A tryptophan on one of its strands marks the binding site of the target, a DUF4390 domain-containing protein from Bacteroidota. A 71-residue minibinder lays two helices across this site. Every structure and outcome here reflects a computed picture of the interface, and none comes from an experiment.

Target: MEQIKIIFFVLASFFGIEEGKIAADKTTVSVYPQNKRIEIIQEDLFTVIQSKKDSILVLEQWNNLLFWKERNTNWSKELNGFTAKNFSITYTENTIKPNLTLTYLKEEDLRALGIWYNAESNRFSINHIPRNNIESESGKLIDNYWNFDGVKSFSFTIEPFLKMSEDYKKFKVPLKELLAKYKKE

Starting binder: SKILEEILAILEEMLEILEEMADASFDLRQENENSGKLTPETRKEIVDTSNSISETYEIVEQMAYDVLAAQ

Here is the predicted structure of the unmutated complex.
């Protein structure tokens, strides 16, 4: 059985780091079949703080992600089928946007990201799991499956935390606010 | 508490199983479509299964959030 593609929700999953503490409210996956490239962009990073220890762990994990290359951090095994792997963080005035870029060799390797390919019709598809709240302007939702023409680039967004309970959401902290707090120290 | 941690571990395992079932259903649909065996009856069965998995997933996920909030 194949594992569920947890790497769309928790940044540490790109690197096989257990107990990921940093998640993104929105993930955008773009697929470029002409170049066999994938771009994963994450926005509205947050964490959950229920104790003072949580803040320390989050900051430590963020530093590990920032310096993943210098620390020779291994990619998660789910990414073994991909090449030209790069993780970077784009800083703009008010945003922090991690991004992962990958090259796939064969379309069937995209199953590690939950993407199915039909070679006869040259069509990509993904399962519409309600938790993921998937949207796409370039895709067509049919029978709970998103379908994409393989001739053109396509993208979809994932917002997996829209139904987070109100009681748990009370502990949700935007990552940029946490970082700003400790930056002034 | 240890009890809450054990309950959460069970709920997370249930979510993992449900996700595996959704993947299996997805693979089955694609295989039937590729082989020309995706009849109207089979299509309906797969959609009904997908909906049932999704309904169960939502219930279990809300239980997990409740446990997480109690920790």
């Amino acid at each position: 059985m194949e594992q569920i593609k947890i790497i769309f929700f928790v940044l540490a999953s790109f690197f096989g780091i257990e107990e990921g503490k940093i998640a993104a409210d929105k993930t955008t996956v773009s697929v470029y079949p002409q170049n066999k490239r994938i771009e994963i962009i994450q926005e509205d990073l947050f964490t959950v703080i229920q104790s003072k220890k949580d803040s320390i762990l989050v900051l430590e994990q963020w530093n590990n992600l920032l310096f993943w290359k210098e620390r020779n951090t291994n990619w998660s095994k789910e990414l073994n089928g991909f090449t030209a792997k790069n993780f970077s963080i784009t800083y703009t005035e008010n945003t922090i946007k991690p991004n992962l870029t990958l090259t796939y060799l064969k379309e069937e390797d995209l199953r590690a990201l939950g993407i199915w390919y039909n070679a006869e019709s040259n069509r990509f598809s993904i399962n519409h799991i309600p938790r993921n709240n998937i949207e796409s302007e370039s895709g067509k939702l049919i029978d709970n499956y998103w379908n994409f023409d393989g001739v053109k680039s396509f993208s979809f967004t994932i917002e997996p935390f829209l139904k987070m309970s109100e009681d748990y959401k009370k502990f949700k902290v935007p990552l940029k606010e946490l970082l700003a707090k400790y930056k002034k120290e | 508490s240890k009890i809450l941690e054990e309950i959460l571990a069970i709920l997370e395992e249930m979510l993992e199983i449900l996700e595996e079932m959704a993947d299996a259903s997805f693979d089955l649909r694609q295989e039937n479509e590729n082989s020309g065996k995706l009849t109207p009856e089979t299509r309906k069965e797969i959609v009904d299964t997908s909906n049932s998995i999704s309904e169960t997933y939502e219930i279990v996920e809300q239980m997990a959030y409740d446990v997480l909030a109690a920790q």

Edits are always to the binder. Each round modifies the running best and is compared with it, and only gains are carried forward.

Round 1 changes serine 25 to asparagine and glutamine 71 to methionine, for a predicted gain, and both edits stay. Before and after, position 25 in the first helix only grazes target Tyr145, as the terminal position 71 does target Gln50. These contacts do not explain the gain.

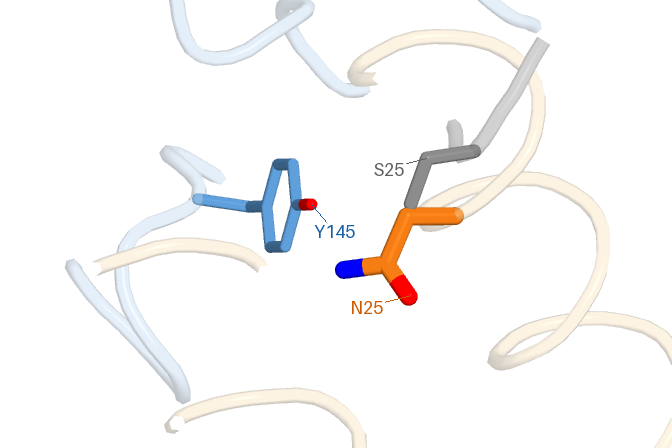
Serine 25 (gray) to asparagine (orange), with target Tyr145 (blue). These views use one predicted model apiece and draw its polar contacts as dashes; the discussion ignores those that don't recur across predictions.

Round 2, glutamate 19 to valine with alanine 69 to proline, brings a large predicted loss. Val19 keeps target Ile129 and adds Arg131, but Pro69 gives up the alanine's contact with target Asp167 and Tyr168, and the binder shifts. Proline may distort the end of the second helix, although the edits are not separated.

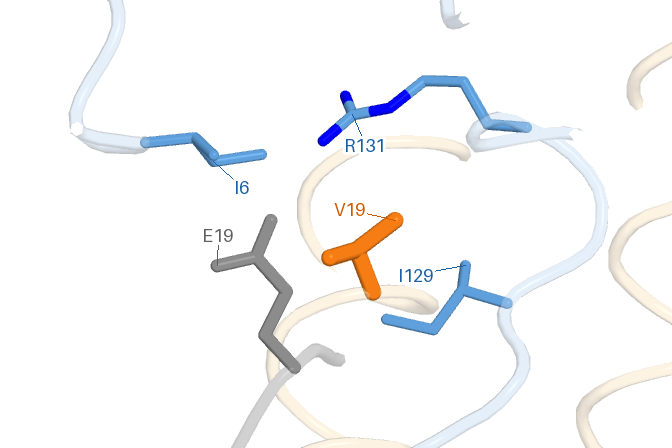
Glutamate 19 to valine, with target Ile6, Ile129 and Arg131.

In round 3, glutamine 62 to tryptophan has a strongly negative predicted effect. The glutamine hydrogen-bonds from the second helix to the backbone of target Lys163, whereas the variant cannot be placed reliably. A bulky ring probably suits this polar contact poorly.

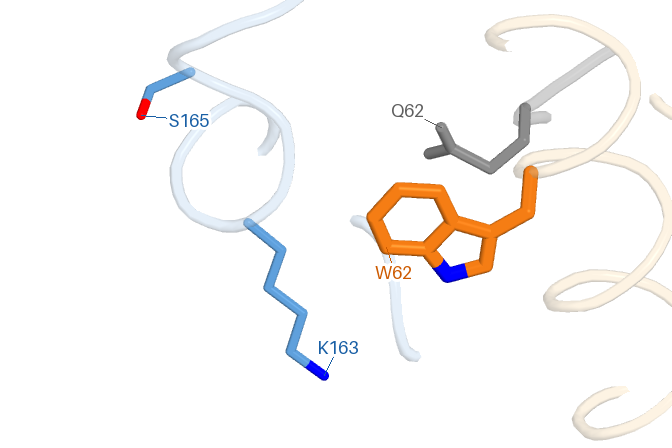
Glutamine 62 to tryptophan, with target Lys163 and Ser165.

Round 4 pairs aspartate 23 to glutamate with glutamate 61 to glycine, and the predicted loss is large. Position 23 trades a hydrogen bond to target Asn127 for a salt bridge to target Arg111, but nears the like charge of target Glu2. Gly61 retains little of the glutamate's contact with target Arg131. Repulsion, a helix loosened by glycine, or both could be responsible.

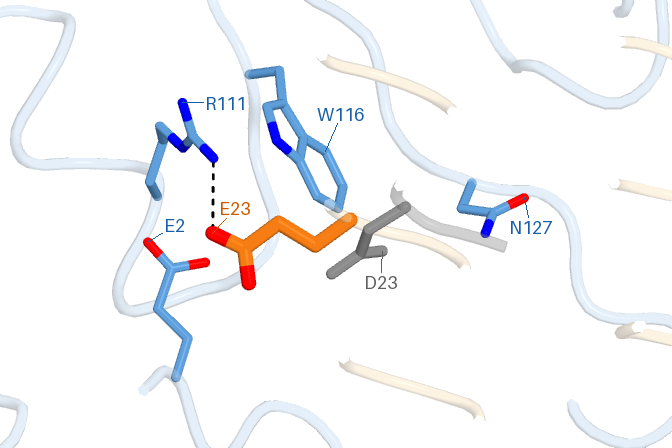
Aspartate 23 to glutamate, with target Glu2, Arg111, Trp116 and Asn127.

Tyrosine 65 to isoleucine, in round 5, gives a large predicted loss. The tyrosine, late in the second helix, rests against target Phe8, Met164, Ser165 and Tyr168. With isoleucine the binder's placement becomes uncertain, suggesting that a shorter, branched side chain cannot span this patch.

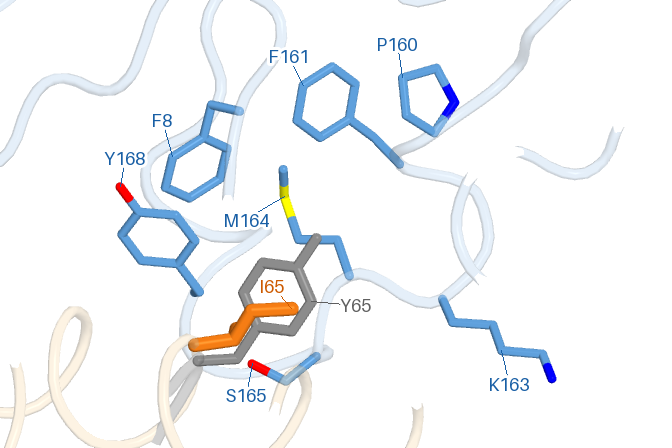
Tyrosine 65 to isoleucine, overlaid on the earlier pose, with target Phe8, Met164, Ser165 and Tyr168.

Round 6 changes glutamate 61 to proline, and the predicted effect is strongly negative. The glutamate lies against target Arg131, while the variant has no dependable docked arrangement. Proline lacks the backbone hydrogen that a helix needs and probably disrupts the second helix.

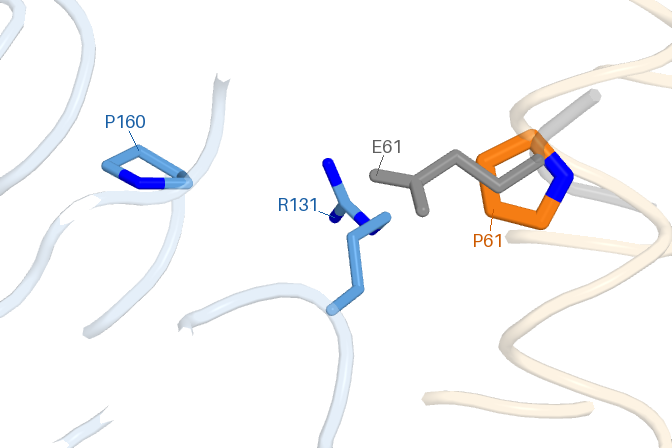
Glutamate 61 to proline, with target Arg131 and Pro160.

Round 7 combines glutamate 19 to isoleucine with glutamine 30 to methionine, a predicted gain that becomes the running best. Position 19 leaves target Ile129, which binder Ala22, Ser50 and Ile53 now contact. Position 30, formerly just brushing target Asn118, settles against target Trp116. Methionine's flexible, nonpolar chain plausibly suits that ring, but neither edit is tested alone.

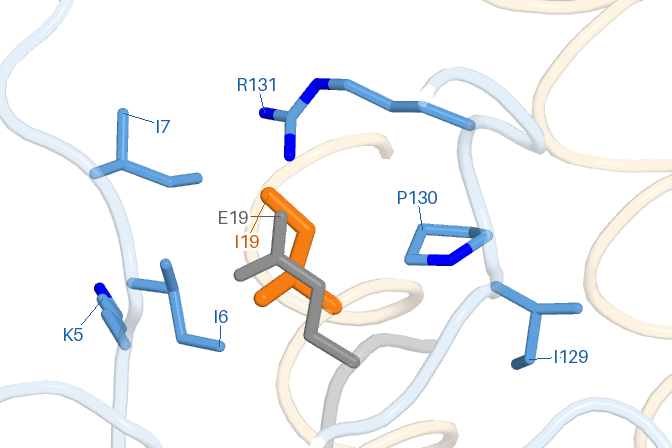
Glutamate 19 to isoleucine, with target Ile129, Pro130 and Arg131.

In round 8, phenylalanine 26 to glutamine and isoleucine 53 to glycine produce a large predicted loss. Phe26, in the first helix, contacts target Trp116, Ser125, Ile126, Asn127 and Tyr145. Glutamine keeps the aromatic neighbours and hydrogen-bonds to Ser125 but loses the others. Gly53 drops target Ile129, and the binder moves. Reduced packing at either position may be the cause.

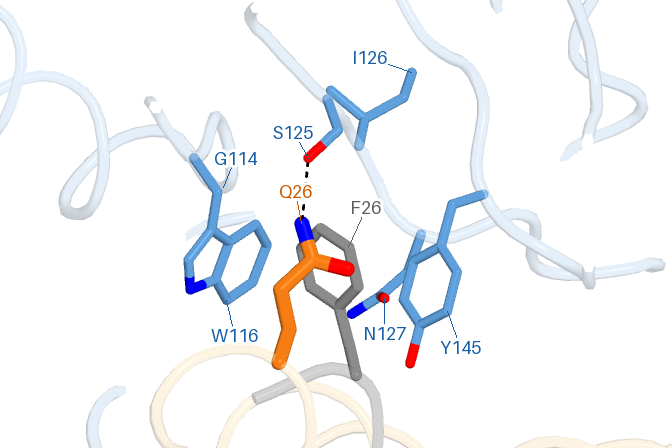
Phenylalanine 26 to glutamine, with target Trp116, Ser125 and Tyr145.

For arginine 43 to histidine, in round 9, the predicted effect is negative. Early in the second helix, a salt bridge to target Asp143 becomes a hydrogen bond, and binder Arg29 also loses its bridge to that residue. The shorter, mostly neutral histidine seems a poorer partner for the acidic side chain.

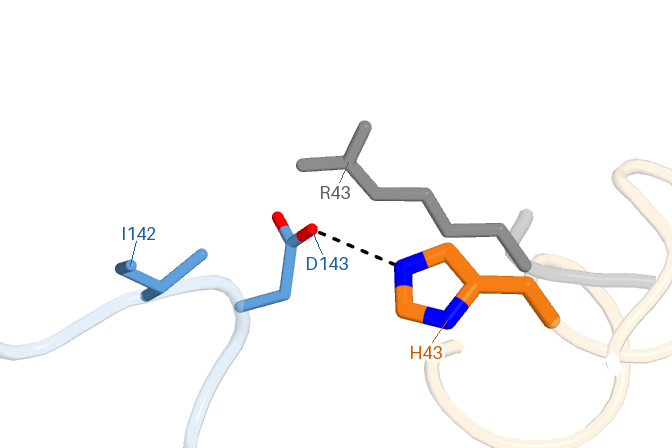
Arginine 43 to histidine, with target Ile142 and Asp143.

Round 10, aspartate 27 to tryptophan, leaves the prediction essentially unchanged and is not kept. A salt bridge from the first helix to target Arg111 gives way to packing against target Arg111 and Trp116. The added surface may roughly repay the lost charge pair.

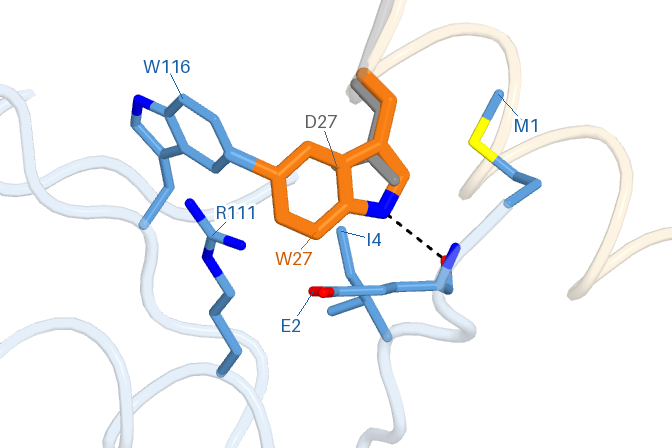
Aspartate 27 to tryptophan, with target Arg111 and Trp116.

Round 11 changes phenylalanine 26 to histidine, and the predicted effect is positive, so the edit is carried forward. Histidine loses target Asn127 but still fits against Trp116, Ser125, Ile126 and Tyr145, adding a hydrogen bond to Ser125. Glutamine also makes that bond in round 8, so the advantage may lie in combining it with a flat ring.

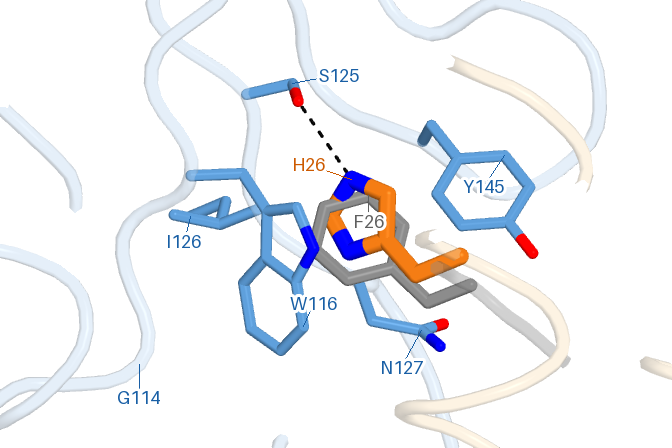
Phenylalanine 26 to histidine, with target Trp116, Ser125, Ile126 and Tyr145.

Serine 50 to leucine and tyrosine 65 to leucine together give a large predicted loss in round 12. Leu50 replaces a hydrogen bond to target Asn144 with packing against Asn127, Asn144 and Tyr145. Leu65 meets target Ile7 instead of Met164, Ser165 and Tyr168, and the binder sits differently. This agrees with round 5 on the value of Tyr65, though Leu50 may contribute.

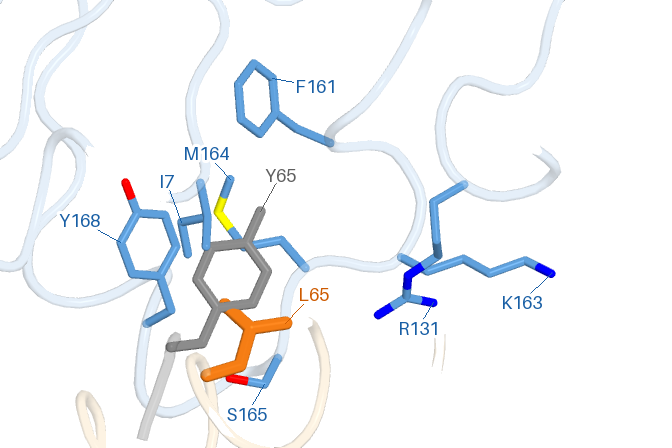
Tyrosine 65 to leucine, with target Ile7, Met164, Ser165 and Tyr168.

Round 13, tyrosine 57 to histidine with leucine 68 to valine, has a negative predicted effect. In the second helix, position 57 leaves target Pro130 and only skims Ile129. Val68 keeps target Tyr168 and adds Ile4, but loses the backbone hydrogen bond to target Gln50. Either lost contact could matter.

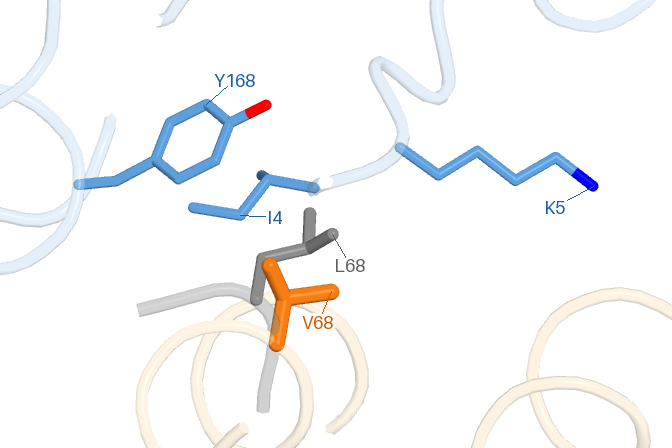
Leucine 68 to valine, with target Ile4, Lys5 and Tyr168.

In round 14, tyrosine 57 to leucine and glutamate 58 to isoleucine have a neutral predicted effect, and the running best stands. Position 57 again leaves target Pro130, which binder Ser54 picks up, and position 58 loses its salt bridge to target Lys163. Both original side chains appear replaceable, which hints, without proof, that Val68 contributes to the previous loss.

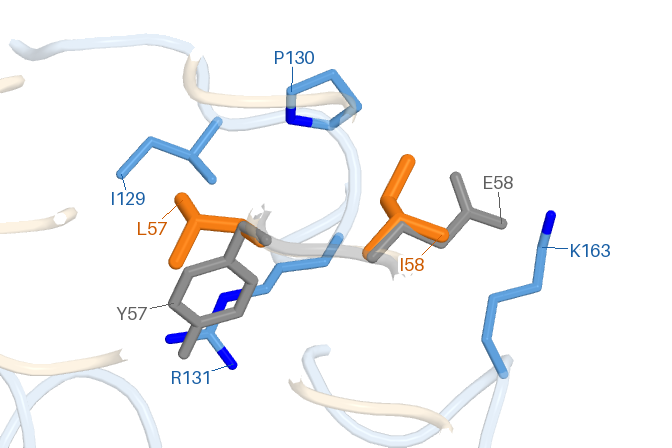
Tyrosine 57 to leucine and glutamate 58 to isoleucine, with target Ile129, Pro130, Arg131 and Lys163.

Round 15 changes isoleucine 19 to glutamate and methionine 71 to leucine, with no appreciable predicted gain or loss, and neither is kept. Position 19 exchanges a faint contact with target Pro130 for packing against target Ile4, near the like-charged Glu2. Position 71 stays marginal to target Gln50. This tolerance suggests that Met30 matters more than Ile19 in round 7.

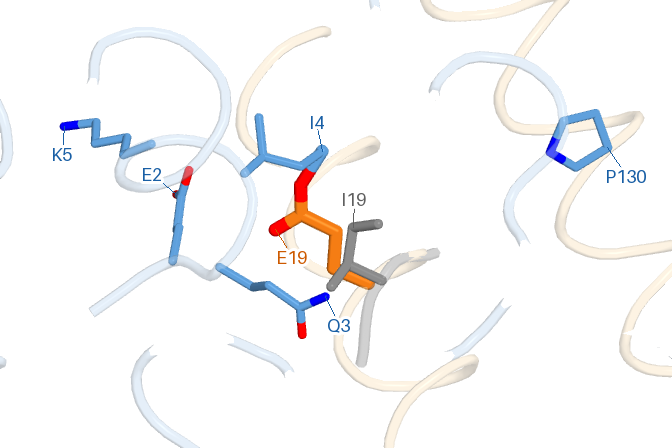
Isoleucine 19 to glutamate, with target Glu2, Ile4 and Pro130.

Round 16 joins glutamate 16 to aspartate with asparagine 51 to isoleucine, for a predicted loss. Position 16, previously just reaching target Met1, forms a salt bridge with target Lys5. Ile51 still touches target Asn144, but its side chain cannot hydrogen-bond, and binder Glu33 loses its bridge to target Arg123. These polar losses may outweigh the new pair, though the edits are not separated.

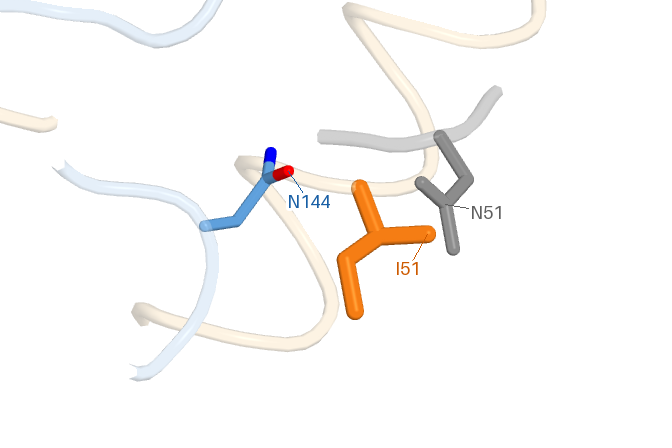
Asparagine 51 to isoleucine, with target Asn144.

The overall best is the round 11 design, a large predicted gain over the start, with a confidently modelled interface. It differs from the start by Ile19, Asn25, His26, Met30 and Met71.

Final binder: SKILEEILAILEEMLEILIEMADANHDLRMENENSGKLTPETRKEIVDTSNSISETYEIVEQMAYDVLAAM

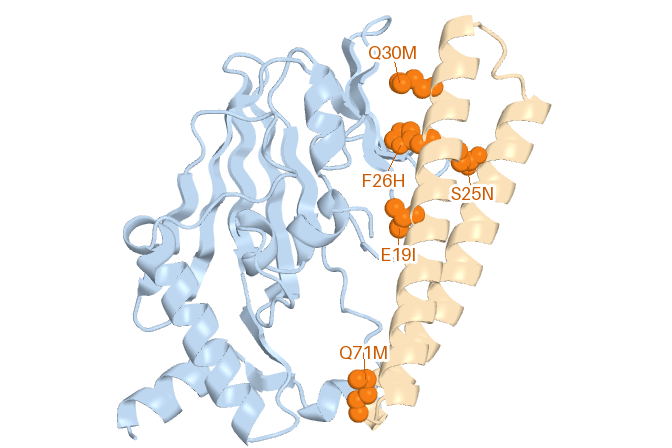
The final complex, with the target pale blue, the binder pale orange and side chains that differ from the start as orange spheres.

The predictions favor a first helix that covers target Trp116, with a ring capable of hydrogen bonding at position 26 and probably a flexible, nonpolar side chain at 30. On the second helix they favor arginine at 43 for target Asp143, glutamine at 62 for the backbone of target Lys163, and tyrosine at 65 against target Met164 and Tyr168. Paired edits lend weaker support to small polar residues at 50 and 51, facing target Asn144, and to leucine at 68. Binder positions 19, 27, 57, 58 and 71 appear more tolerant. The predictions argue against proline or glycine in the second helix, a bulky ring at 62, and a branched aliphatic side chain in place of the tyrosine at 65.